Changing an antibody Fv against a Pseudomonas DUF1652 protein

The target is a DUF1652 domain-containing protein from Pseudomonas: MMTISFQEARQIIELSFVPLACECKEEEQGITVRLFHAQSGEPQLVVTAIAPERYASIRAISQLVLEIRQELSVAKLRKQMSYSL

The starting Fv has a heavy chain (HC) and a light chain (LC), each numbered sequentially: VH: EVQLLESGGGLVQPGGSLRLSCAASGFRFFLYKMSWVRQAPGKGLEWVSSIGPLGSFKYYADSVKGRFTISRDNSKNTLYLQMNSLRAEDTAVYYCARDDGDDGWWSFYFDVWGQGTTVTVSS VL: QAVLTQPASLSASPGASASLTCTLRSGISVGGYHIYWYQQKPGSPPQYLLRYKSDSDKQQGSGVPSRFSGSKDASANAGILLISGLQSEDEADYYCMIGHNGVHVFGGGTKLTVL

In silico complex, binder last:
């Protein structure tokens, strides 16, 4: 199994959410991925404590990106429902 | 009516295991982060663990990492906490809480709480 | 040093006001955080009261009377819960909380006695 470096993983992850801006920061417990609107800086989603095995390969990163995109969709739906009630 | 109902507490020896459950009703469970918060007898509140709405992202207090596992089953509207290698300091009332924050997934307030389930770890 | 510090107890008379403080540790600025407040009566789970970051970014919990309000004292690096017009039912434990990226920290709690 090939593993990739954090710097290689960061490059892939940060490009995976265009047009949203993405910051991928290495921390003691793994990484934090922060998504925000590029122009306004308005935060959209923050995911912390992502374990190294979740970004150690291209396949792992593809699954991680999919899961983050799913979380973004849920966040949008929840926000829409708060206007309803 | 929005409700959270915990179960699964009990008396267990040190090193033992318990699985807590929290049944949710009255809201779209899959839209919300969920958390476990505990309170030792006569003590304050301590956050234990949180899980994202779809179960893909999980967070733990340092005191429980490696011993506790949070999970959820959105088809059953149920949150779980698997507690292994229990210690006397894990003795507490365990509350299930819904995290209904503002503006996406980084908000951190617990707007709905369950009644709690008591875990006693004692020889 | 604890991240959030609250006085262990506070007493006030019916009809008066109580000011409950939640002081952040040196190195963490109160200005950057929502301060969340919870009330807990004996034998009951905690209940969400309100959050406060600024006058333009605050929220009252559902059903929470307007006599409960939040503010900050920047010079003391503290969040403040103000309870005006104290009633006997306000006698409870009060907890502050901050959160950041999945990490939640509670203060130690203040027991408010209404005498």
């Amino acid at each position: 199994m090939m593993t990739i470096s954090f710097q290689e993983a960061r490059q892939i992850i940060e490009l995976s959410f265009v047009p949203l801006a993405c910051e991928c920061k290495e921390e003691e417990q793994g990484i934090t991925v922060r998504l925000f609107h590029a122009q306004s800086g308005e935060p959209q989603l923050v995911v912390t404590a992502i374990a190294p095995e979740r970004y150690a390969s291209i396949r792992a990163i593809s699954q991680l990106v999919l899961e983050i995109r799913q979380e973004l969709s849920v966040a949008k739906l929840r926000k829409q429902m708060s206007y309803s009630l | 009516e929005v409700q959270l109902l915990e179960s699964g507490g009990g008396l267990v020896q040190p090193g033992g295991s318990l699985r807590l459950s929290c049944a949710a009703s009255g809201f779209r469970f899959f839209l919300y982060k969920m958390s476990w918060v505990r309170q030792a007898p006569g003590k304050g509140l301590e956050w234990v663990s949180s899980i994202g709405p779809l179960g893909s992202f999980k967070y733990y207090a340092d005191s429980v990492k490696g011993r506790f596992t949070i999970s959820r089953d959105n088809s059953k509207n149920t949150l779980y906490l698997q507690m292994n290698s229990l210690r006397a300091e894990d003795t507490a009332v365990y509350y299930c809480a819904r995290d209904d924050g503002d503006d996406g997934w980084w908000s951190f307030y617990f707007d709905v709480w369950g009644q709690g389930t008591t875990v006693t770890v004692s020889s | 040093q604890a991240v959030l510090t609250q006085p262990a107890s506070l007493s006030a008379s019916p009809g008066a006001s109580a000011s409950l403080t939640c002081t952040l540790r040196s190195g963490i600025s109160v200005g950057g955080y929502h301060i969340y407040w919870y009330q807990q009566k004996p034998g009951s789970p905690p209940q969400y009261l309100l959050r406060y970051k600024s006058d333009s970014d605050k929220q009252q919990g559902s059903g929470v009377p307007s006599r409960f309000s939040g503010s900050k004292d920047a010079s003391a690096n503290a969040g403040i819960l103000l309870i005006s017009g104290l009633q006997s039912e306000d006698e409870a434990d009060y907890y502050c909380m901050i959160g950041h990226n999945g990490v939640h920290v509670f203060g130690g709690g203040t027991k408010l006695t209404v005498l």

All structures and outcomes here are computed, so each effect is a prediction and none comes from an assay.

1. What happens when the starting design, our first baseline, takes the change HC Phe57→Asn? Prediction: the effect is strongly negative. Phe57, in CDR-H2, nests among target Val47, Leu64 and Ile68 and lies against Arg54, Glu67 and Glu71. With Asn, the Fv cannot be placed reliably on the target, so there are no new contacts to inspect. A small polar amide is probably a poor substitute for a ring in this partly hydrophobic pocket. Phe57 stays.

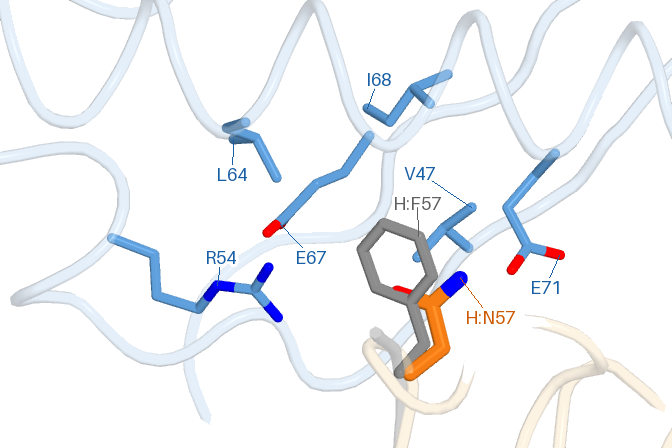
HC Phe57→Asn is overlaid on the baseline pose, with the old side chain in gray, the new one in orange, and target Val47, Arg54, Leu64, Glu67, Ile68 and Glu71 in blue. Only one of the repeated predictions is pictured each time, with dashes for its possible hydrogen bonds; some don't hold up in repeat predictions, and the text doesn't count them.

2. How does the design respond to HC Tyr59→Phe? Prediction: the change has a negative effect, and Tyr59 is kept. In CDR-H2, Tyr59 rests against target Ala49. Phe keeps that contact and adds Thr48, so the contacts do not explain the decline. The only chemical difference is the hydroxyl, which may suit the polar surroundings of this target loop.

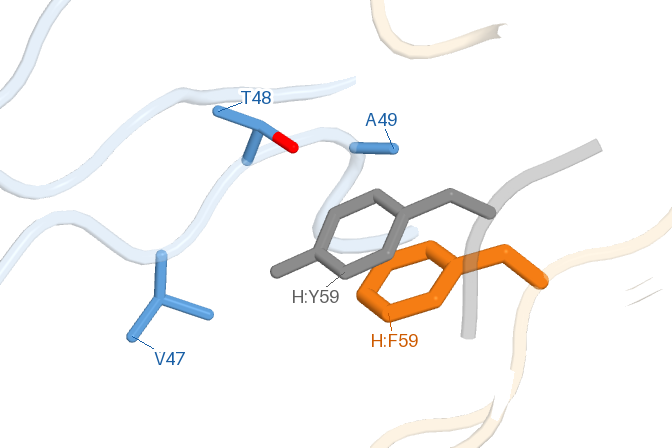
HC Tyr59→Phe is shown beside target Val47, Thr48 and Ala49.

3. What does HC Leu54→Asp do? Prediction: a large negative effect follows. Leu54, also in CDR-H2, lies against Gln70 and Val74 on a target helix, whereas the Asp variant yields no trustworthy arrangement of the complex. Asp is shorter and charged, so it likely covers Val74 poorly and may be repelled by Glu67 and Glu71 on the same helix. The baseline is unchanged.

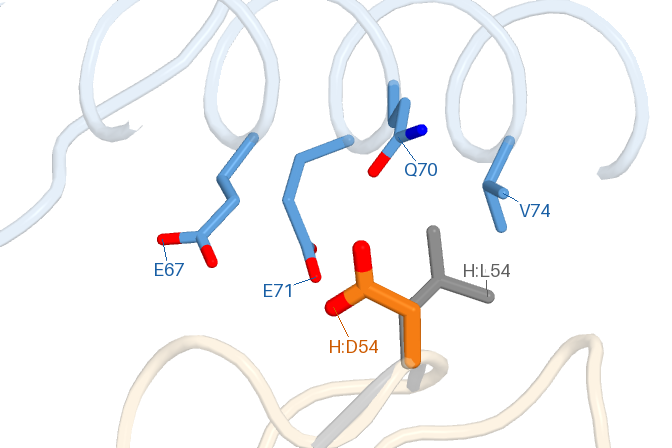
HC Leu54→Asp is overlaid on the baseline pose with target Glu67, Gln70, Glu71 and Val74.

4. What comes of HC Trp105→Tyr, in CDR-H3? Prediction: the effect is strongly positive. Trp105 lies against target Leu45 and Glu71, while Tyr only grazes Val46. The gains appear elsewhere in the loop: HC Asp103 forms a backbone-to-backbone hydrogen bond with target Val46, and HC Trp106 meets target Thr48. The smaller ring plausibly lets the loop settle along the target's strand, so the benefit may come through its neighbors. The Tyr105 design becomes the baseline.

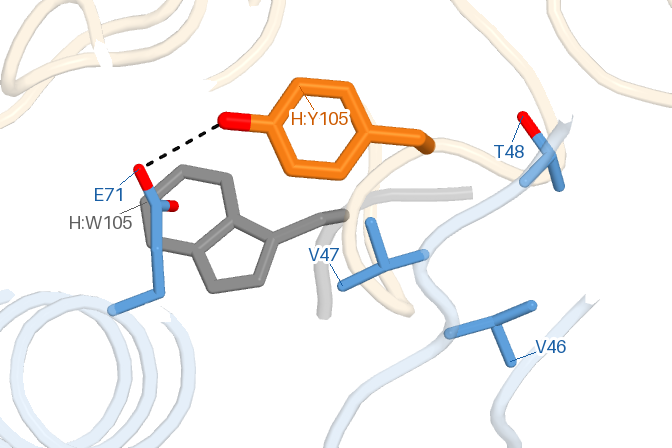
HC Trp105→Tyr appears with target Val46, Val47, Thr48 and Glu71, the old binder superimposed on the new pose.

5. How do HC Gly104→Ile and LC Asn101→Tyr fare together? Prediction: the pair has a negative effect. Gly104 only brushes target Leu45 and Val46, and Ile instead leans on Pro43. LC Asn101, in CDR-L3, has no consistent partner, while Tyr reaches target Thr48. Meanwhile, the backbone hydrogen bond from HC Leu31 to target Arg78 disappears. The added bulk may shift the Fv, though this round cannot say which change is responsible. Neither is carried forward.

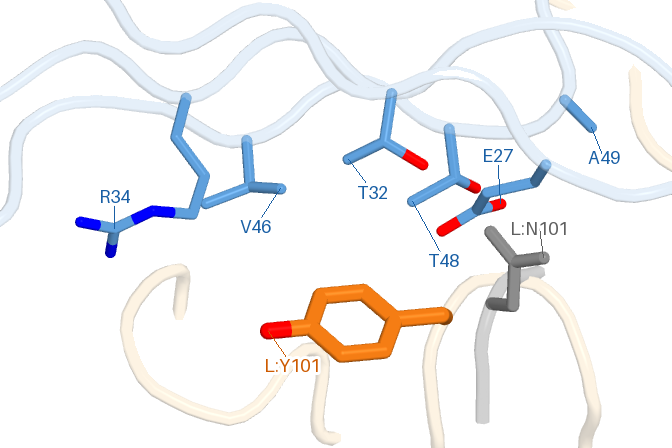
LC Asn101→Tyr is shown with target Glu27, Thr32, Arg34, Val46, Thr48 and Ala49.

6. What is the effect of HC Phe57→Glu? Prediction: it is negative by a wide margin. The baseline ring sits in the pocket around target Val47, Leu64 and Ile68, but the Glu variant has no dependable placement. Although target Arg54 could in principle pair with a carboxylate, the cost of burying that charge near Glu67 and Glu71 probably dominates. The baseline keeps Phe57.

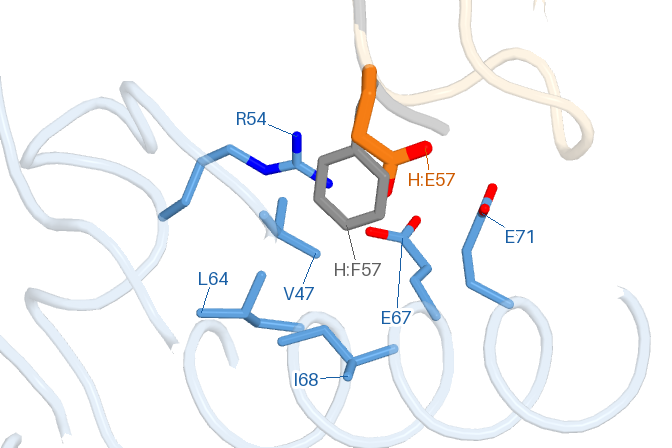
HC Phe57→Glu is overlaid on the baseline pose among target Val47, Arg54, Leu64, Glu67, Ile68 and Glu71.

7. What follows from HC Gly104→Asp alone? Prediction: the effect comes out negative. In place of glycine's faint contact with target Leu45 and Val46, Asp lies against Pro43 and Gln44 and forms a salt bridge with Lys79. These contacts look helpful and do not account for the result. One possibility, consistent with Ile in round 5, is that the loop prefers a backbone shape that glycine adopts most easily. Gly104 remains.

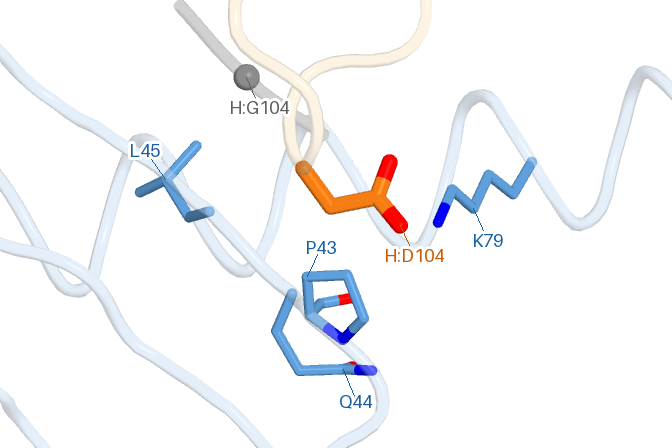
HC Gly104→Asp appears with target Pro43, Gln44, Leu45 and Lys79, the old binder superimposed on the new pose.

8. What if HC Phe57→Thr is combined with HC Gly104→Ala? Prediction: together they have a strongly negative effect, and both are dropped. The complex is too uncertain to show what replaces the pocket contacts of Phe57 or the light touch of Gly104 on target Leu45 and Val46. Rounds 1 and 6 make the missing ring the likelier cause, since Thr is also small and polar, but a cost from Ala104 cannot be separated out.

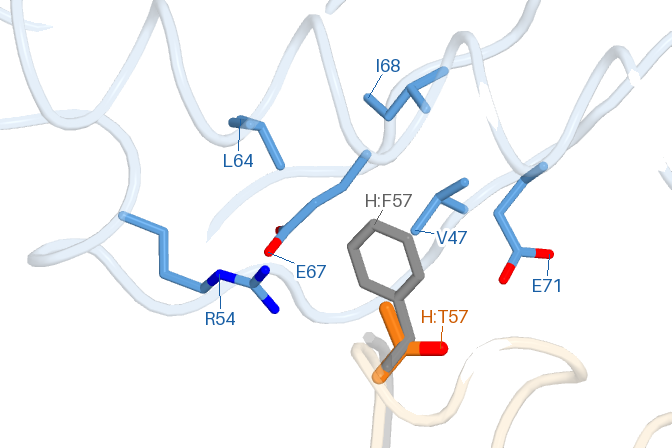
HC Phe57→Thr is overlaid on the baseline pose with target Val47, Arg54, Leu64, Glu67, Ile68 and Glu71.

9. Where do HC Tyr59→Gly and HC Asp103→Trp lead? Prediction: their joint effect is negative. In the current baseline, Tyr59 lies against target Thr48 and Ala49 and hydrogen-bonds to the Thr48 backbone, whereas Gly makes no lasting contact. Trp103 trades the backbone bond with target Val46 for glancing contacts with Pro43, Gln44, Leu45, Val46 and Arg78. Each change removes a well-defined interaction, so either could be costly. The baseline stands.

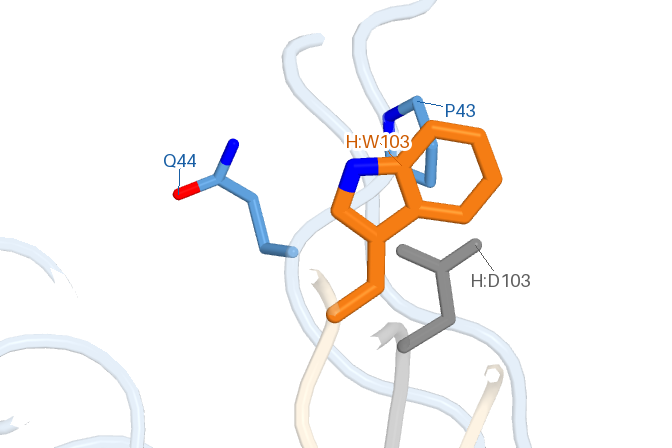
HC Asp103→Trp is shown beside target Pro43 and Gln44.

10. What results from HC Tyr32→Arg with HC Tyr105→Trp? Prediction: a negative effect, so neither change is kept. Tyr32, in CDR-H1, lies against target Arg78; Arg keeps that contact but brings like charges together. Where Tyr105 skims target Val46, Trp presses on Pro43 and Val46. HC Leu54 gains packing and a backbone hydrogen bond with target Glu71, and the LC Gly102 backbone bonds to target Thr48. However, the contacts that HC Asp103 and Trp106 acquired in round 4 vanish. Charge repulsion, a displaced loop or both may be at work.

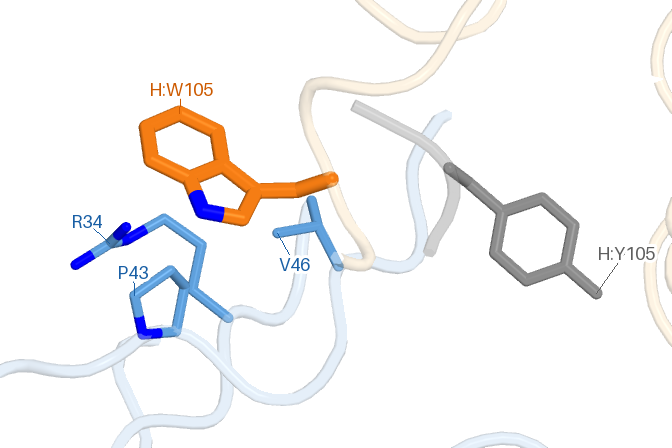
HC Tyr105→Trp appears with target Arg34, Pro43 and Val46, the old binder superimposed on the new pose.

11. How does the pairing of HC Tyr59→Arg and HC Asp100→Tyr turn out? Prediction: the effect is large and negative. Arg59 still hydrogen-bonds to target Thr48 and touches Ala49, but no longer packs against Thr48. Asp100, in CDR-H3, forms a salt bridge with target Arg78, which Tyr hardly reaches. LC Asn101 gains a hydrogen bond to target Glu28, yet HC Ser56 loses target Arg54 and Glu67, and HC Phe57 also loses Arg54. The broken salt bridge and loosened CDR-H2 are plausible causes, though neither change is tested alone. Both are set aside.

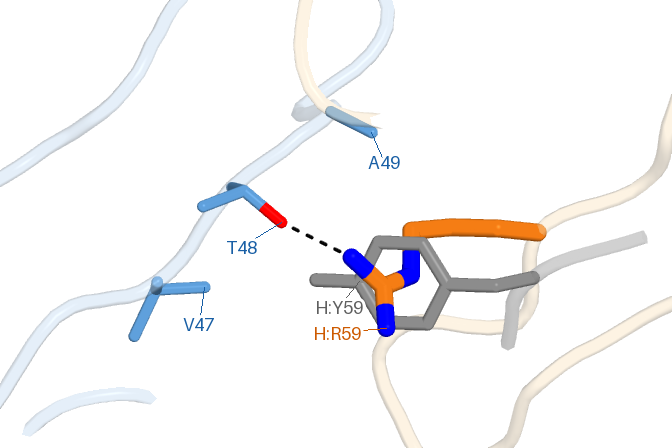
HC Tyr59→Arg is shown with target Val47, Thr48 and Ala49.

12. What happens with HC Ser56→Ala and HC Trp106→Glu? Prediction: the combination has a positive effect. Ala56, like Ser, makes a backbone hydrogen bond to target Arg54 and rests on Glu67, so these CDR-H2 contacts need no hydroxyl. In CDR-H3, Trp106 touches target Val46 and Thr48, while Glu retains only Thr48. The contacts offer no clear reason for the gain, and neither change can take sole credit. Both enter the baseline, alongside Tyr105.

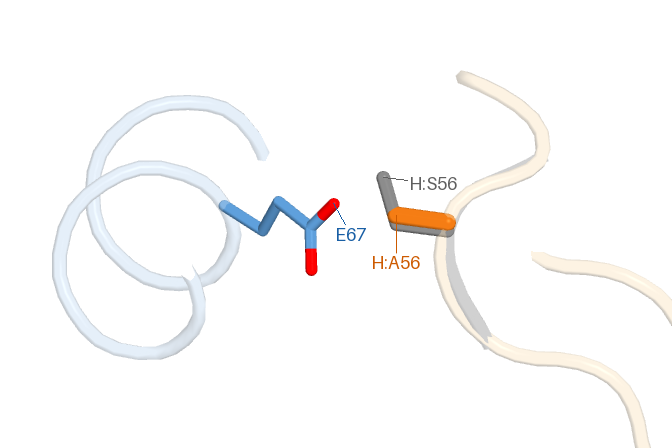
HC Ser56→Ala is shown next to target Glu67.

13. What does HC Phe57→Leu do to this baseline? Prediction: its effect is strongly negative. Leu still meets target Val47, Glu67 and Glu71 but gives up Arg54, Leu64 and Ile68. HC Ala56 loses its backbone bond to target Arg54, and HC Glu106 comes close to the like-charged target Glu27, although LC Asn101 gains a hydrogen bond to target Glu28. Hydrophobicity alone seems insufficient without the reach and flat shape of the ring. Phe57 is retained.

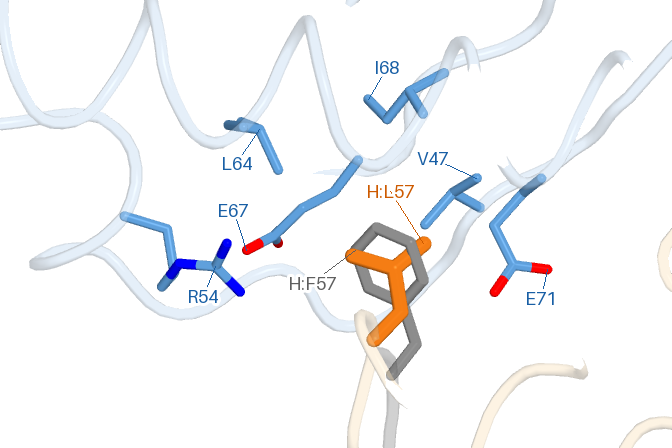
HC Phe57→Leu is shown among target Val47, Arg54, Leu64, Glu67, Ile68 and Glu71.

14. How does HC Phe57→Tyr compare with the baseline? Prediction: the change brings a large negative effect and is not adopted. Tyr touches target Leu45, Val47 and Glu71, losing Phe's contacts with Arg54, Leu64, Glu67 and Ile68. HC Leu54 and Ala56 gain backbone bonds to target Glu71, but HC Tyr59 leaves target Ala49 and HC Asp103 loses its bond to target Val46. The pocket apparently cannot accommodate the extra hydroxyl, which may push the ring aside.

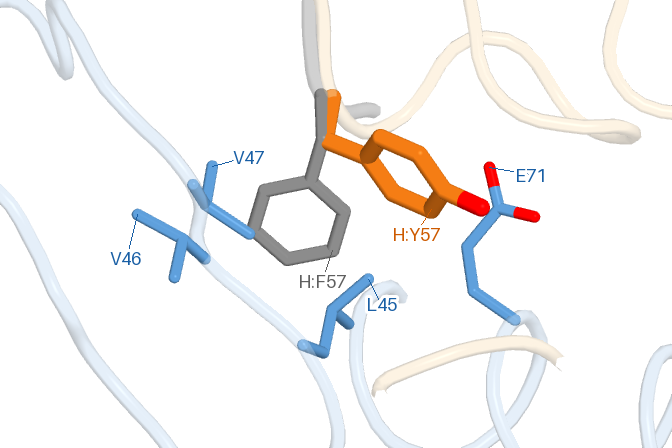
HC Phe57→Tyr appears with target Leu45, Val46, Val47 and Glu71, the old binder superimposed on the new pose.

15. What comes of HC Gly52→Ser, in CDR-H2? Prediction: the effect is positive. Gly52 scarcely reaches target Glu71, whereas Ser forms a hydrogen bond with it. The backbones of HC Leu54 and Gly55 also bond to Glu71, and Leu54 now lies against it. The small hydroxyl probably helps organize the loop into a cradle of donors around the carboxylate. Ser52 joins the baseline.

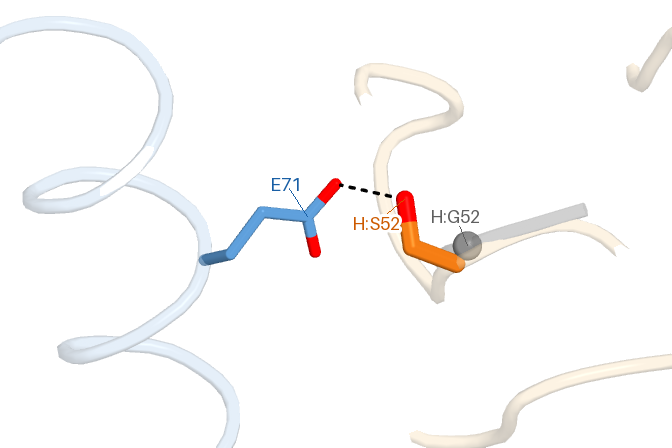
HC Gly52→Ser is shown next to target Glu71.

The best design overall carries HC Gly52→Ser, Ser56→Ala, Trp105→Tyr and Trp106→Glu, with the LC unchanged. It is predicted to be far better than the start, and its interface is modelled with confidence.

Its sequence is: VH: EVQLLESGGGLVQPGGSLRLSCAASGFRFFLYKMSWVRQAPGKGLEWVSSISPLGAFKYYADSVKGRFTISRDNSKNTLYLQMNSLRAEDTAVYYCARDDGDDGYESFYFDVWGQGTTVTVSS VL: QAVLTQPASLSASPGASASLTCTLRSGISVGGYHIYWYQQKPGSPPQYLLRYKSDSDKQQGSGVPSRFSGSKDASANAGILLISGLQSEDEADYYCMIGHNGVHVFGGGTKLTVL

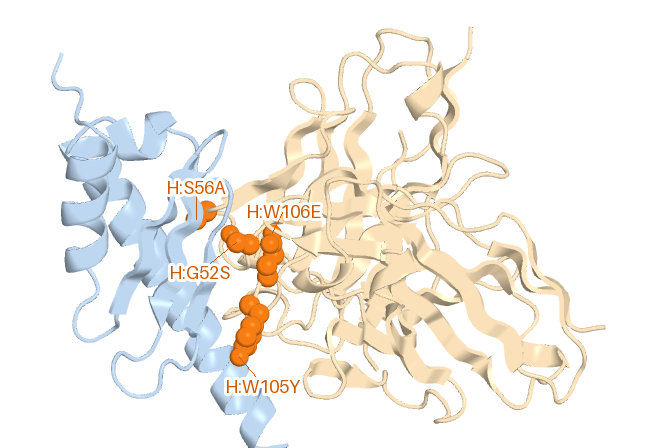
The whole final complex shows the target in pale blue, the binder in pale orange, and side chains that differ from the start as orange spheres.

Against this target, the predictions favor an interface carried by the HC, with CDR-H2 at its center. Phe at HC 57 fills the pocket around target Val47, Leu64 and Ile68, and every replacement tried fares far worse, even Leu and Tyr. At HC 54, nonpolar Leu is preferred to Asp against target Val74. Ser at HC 52 and the nearby backbone supply hydrogen bonds to target Glu71, small Ala fits at HC 56, and Tyr at HC 59 suits target Thr48 and Ala49.

Farther along the helix, the favored design surrounds target Arg78 with HC Leu31, Tyr32, the Gly101 backbone and the acidic Asp100 and Asp103, while HC Phe30 and Arg28 cover target Leu77 and Met81. This patch is less directly tested, since its residues are either unchanged or changed only in paired rounds. In CDR-H3, the predictions favor Gly at HC 104 and Tyr over Trp at HC 105, with the Asp103 backbone bonded to target Val46. They argue against acids at HC 54 or 57, added bulk at HC 104, and new contacts that come at the expense of those around the Phe57 pocket or target Arg78.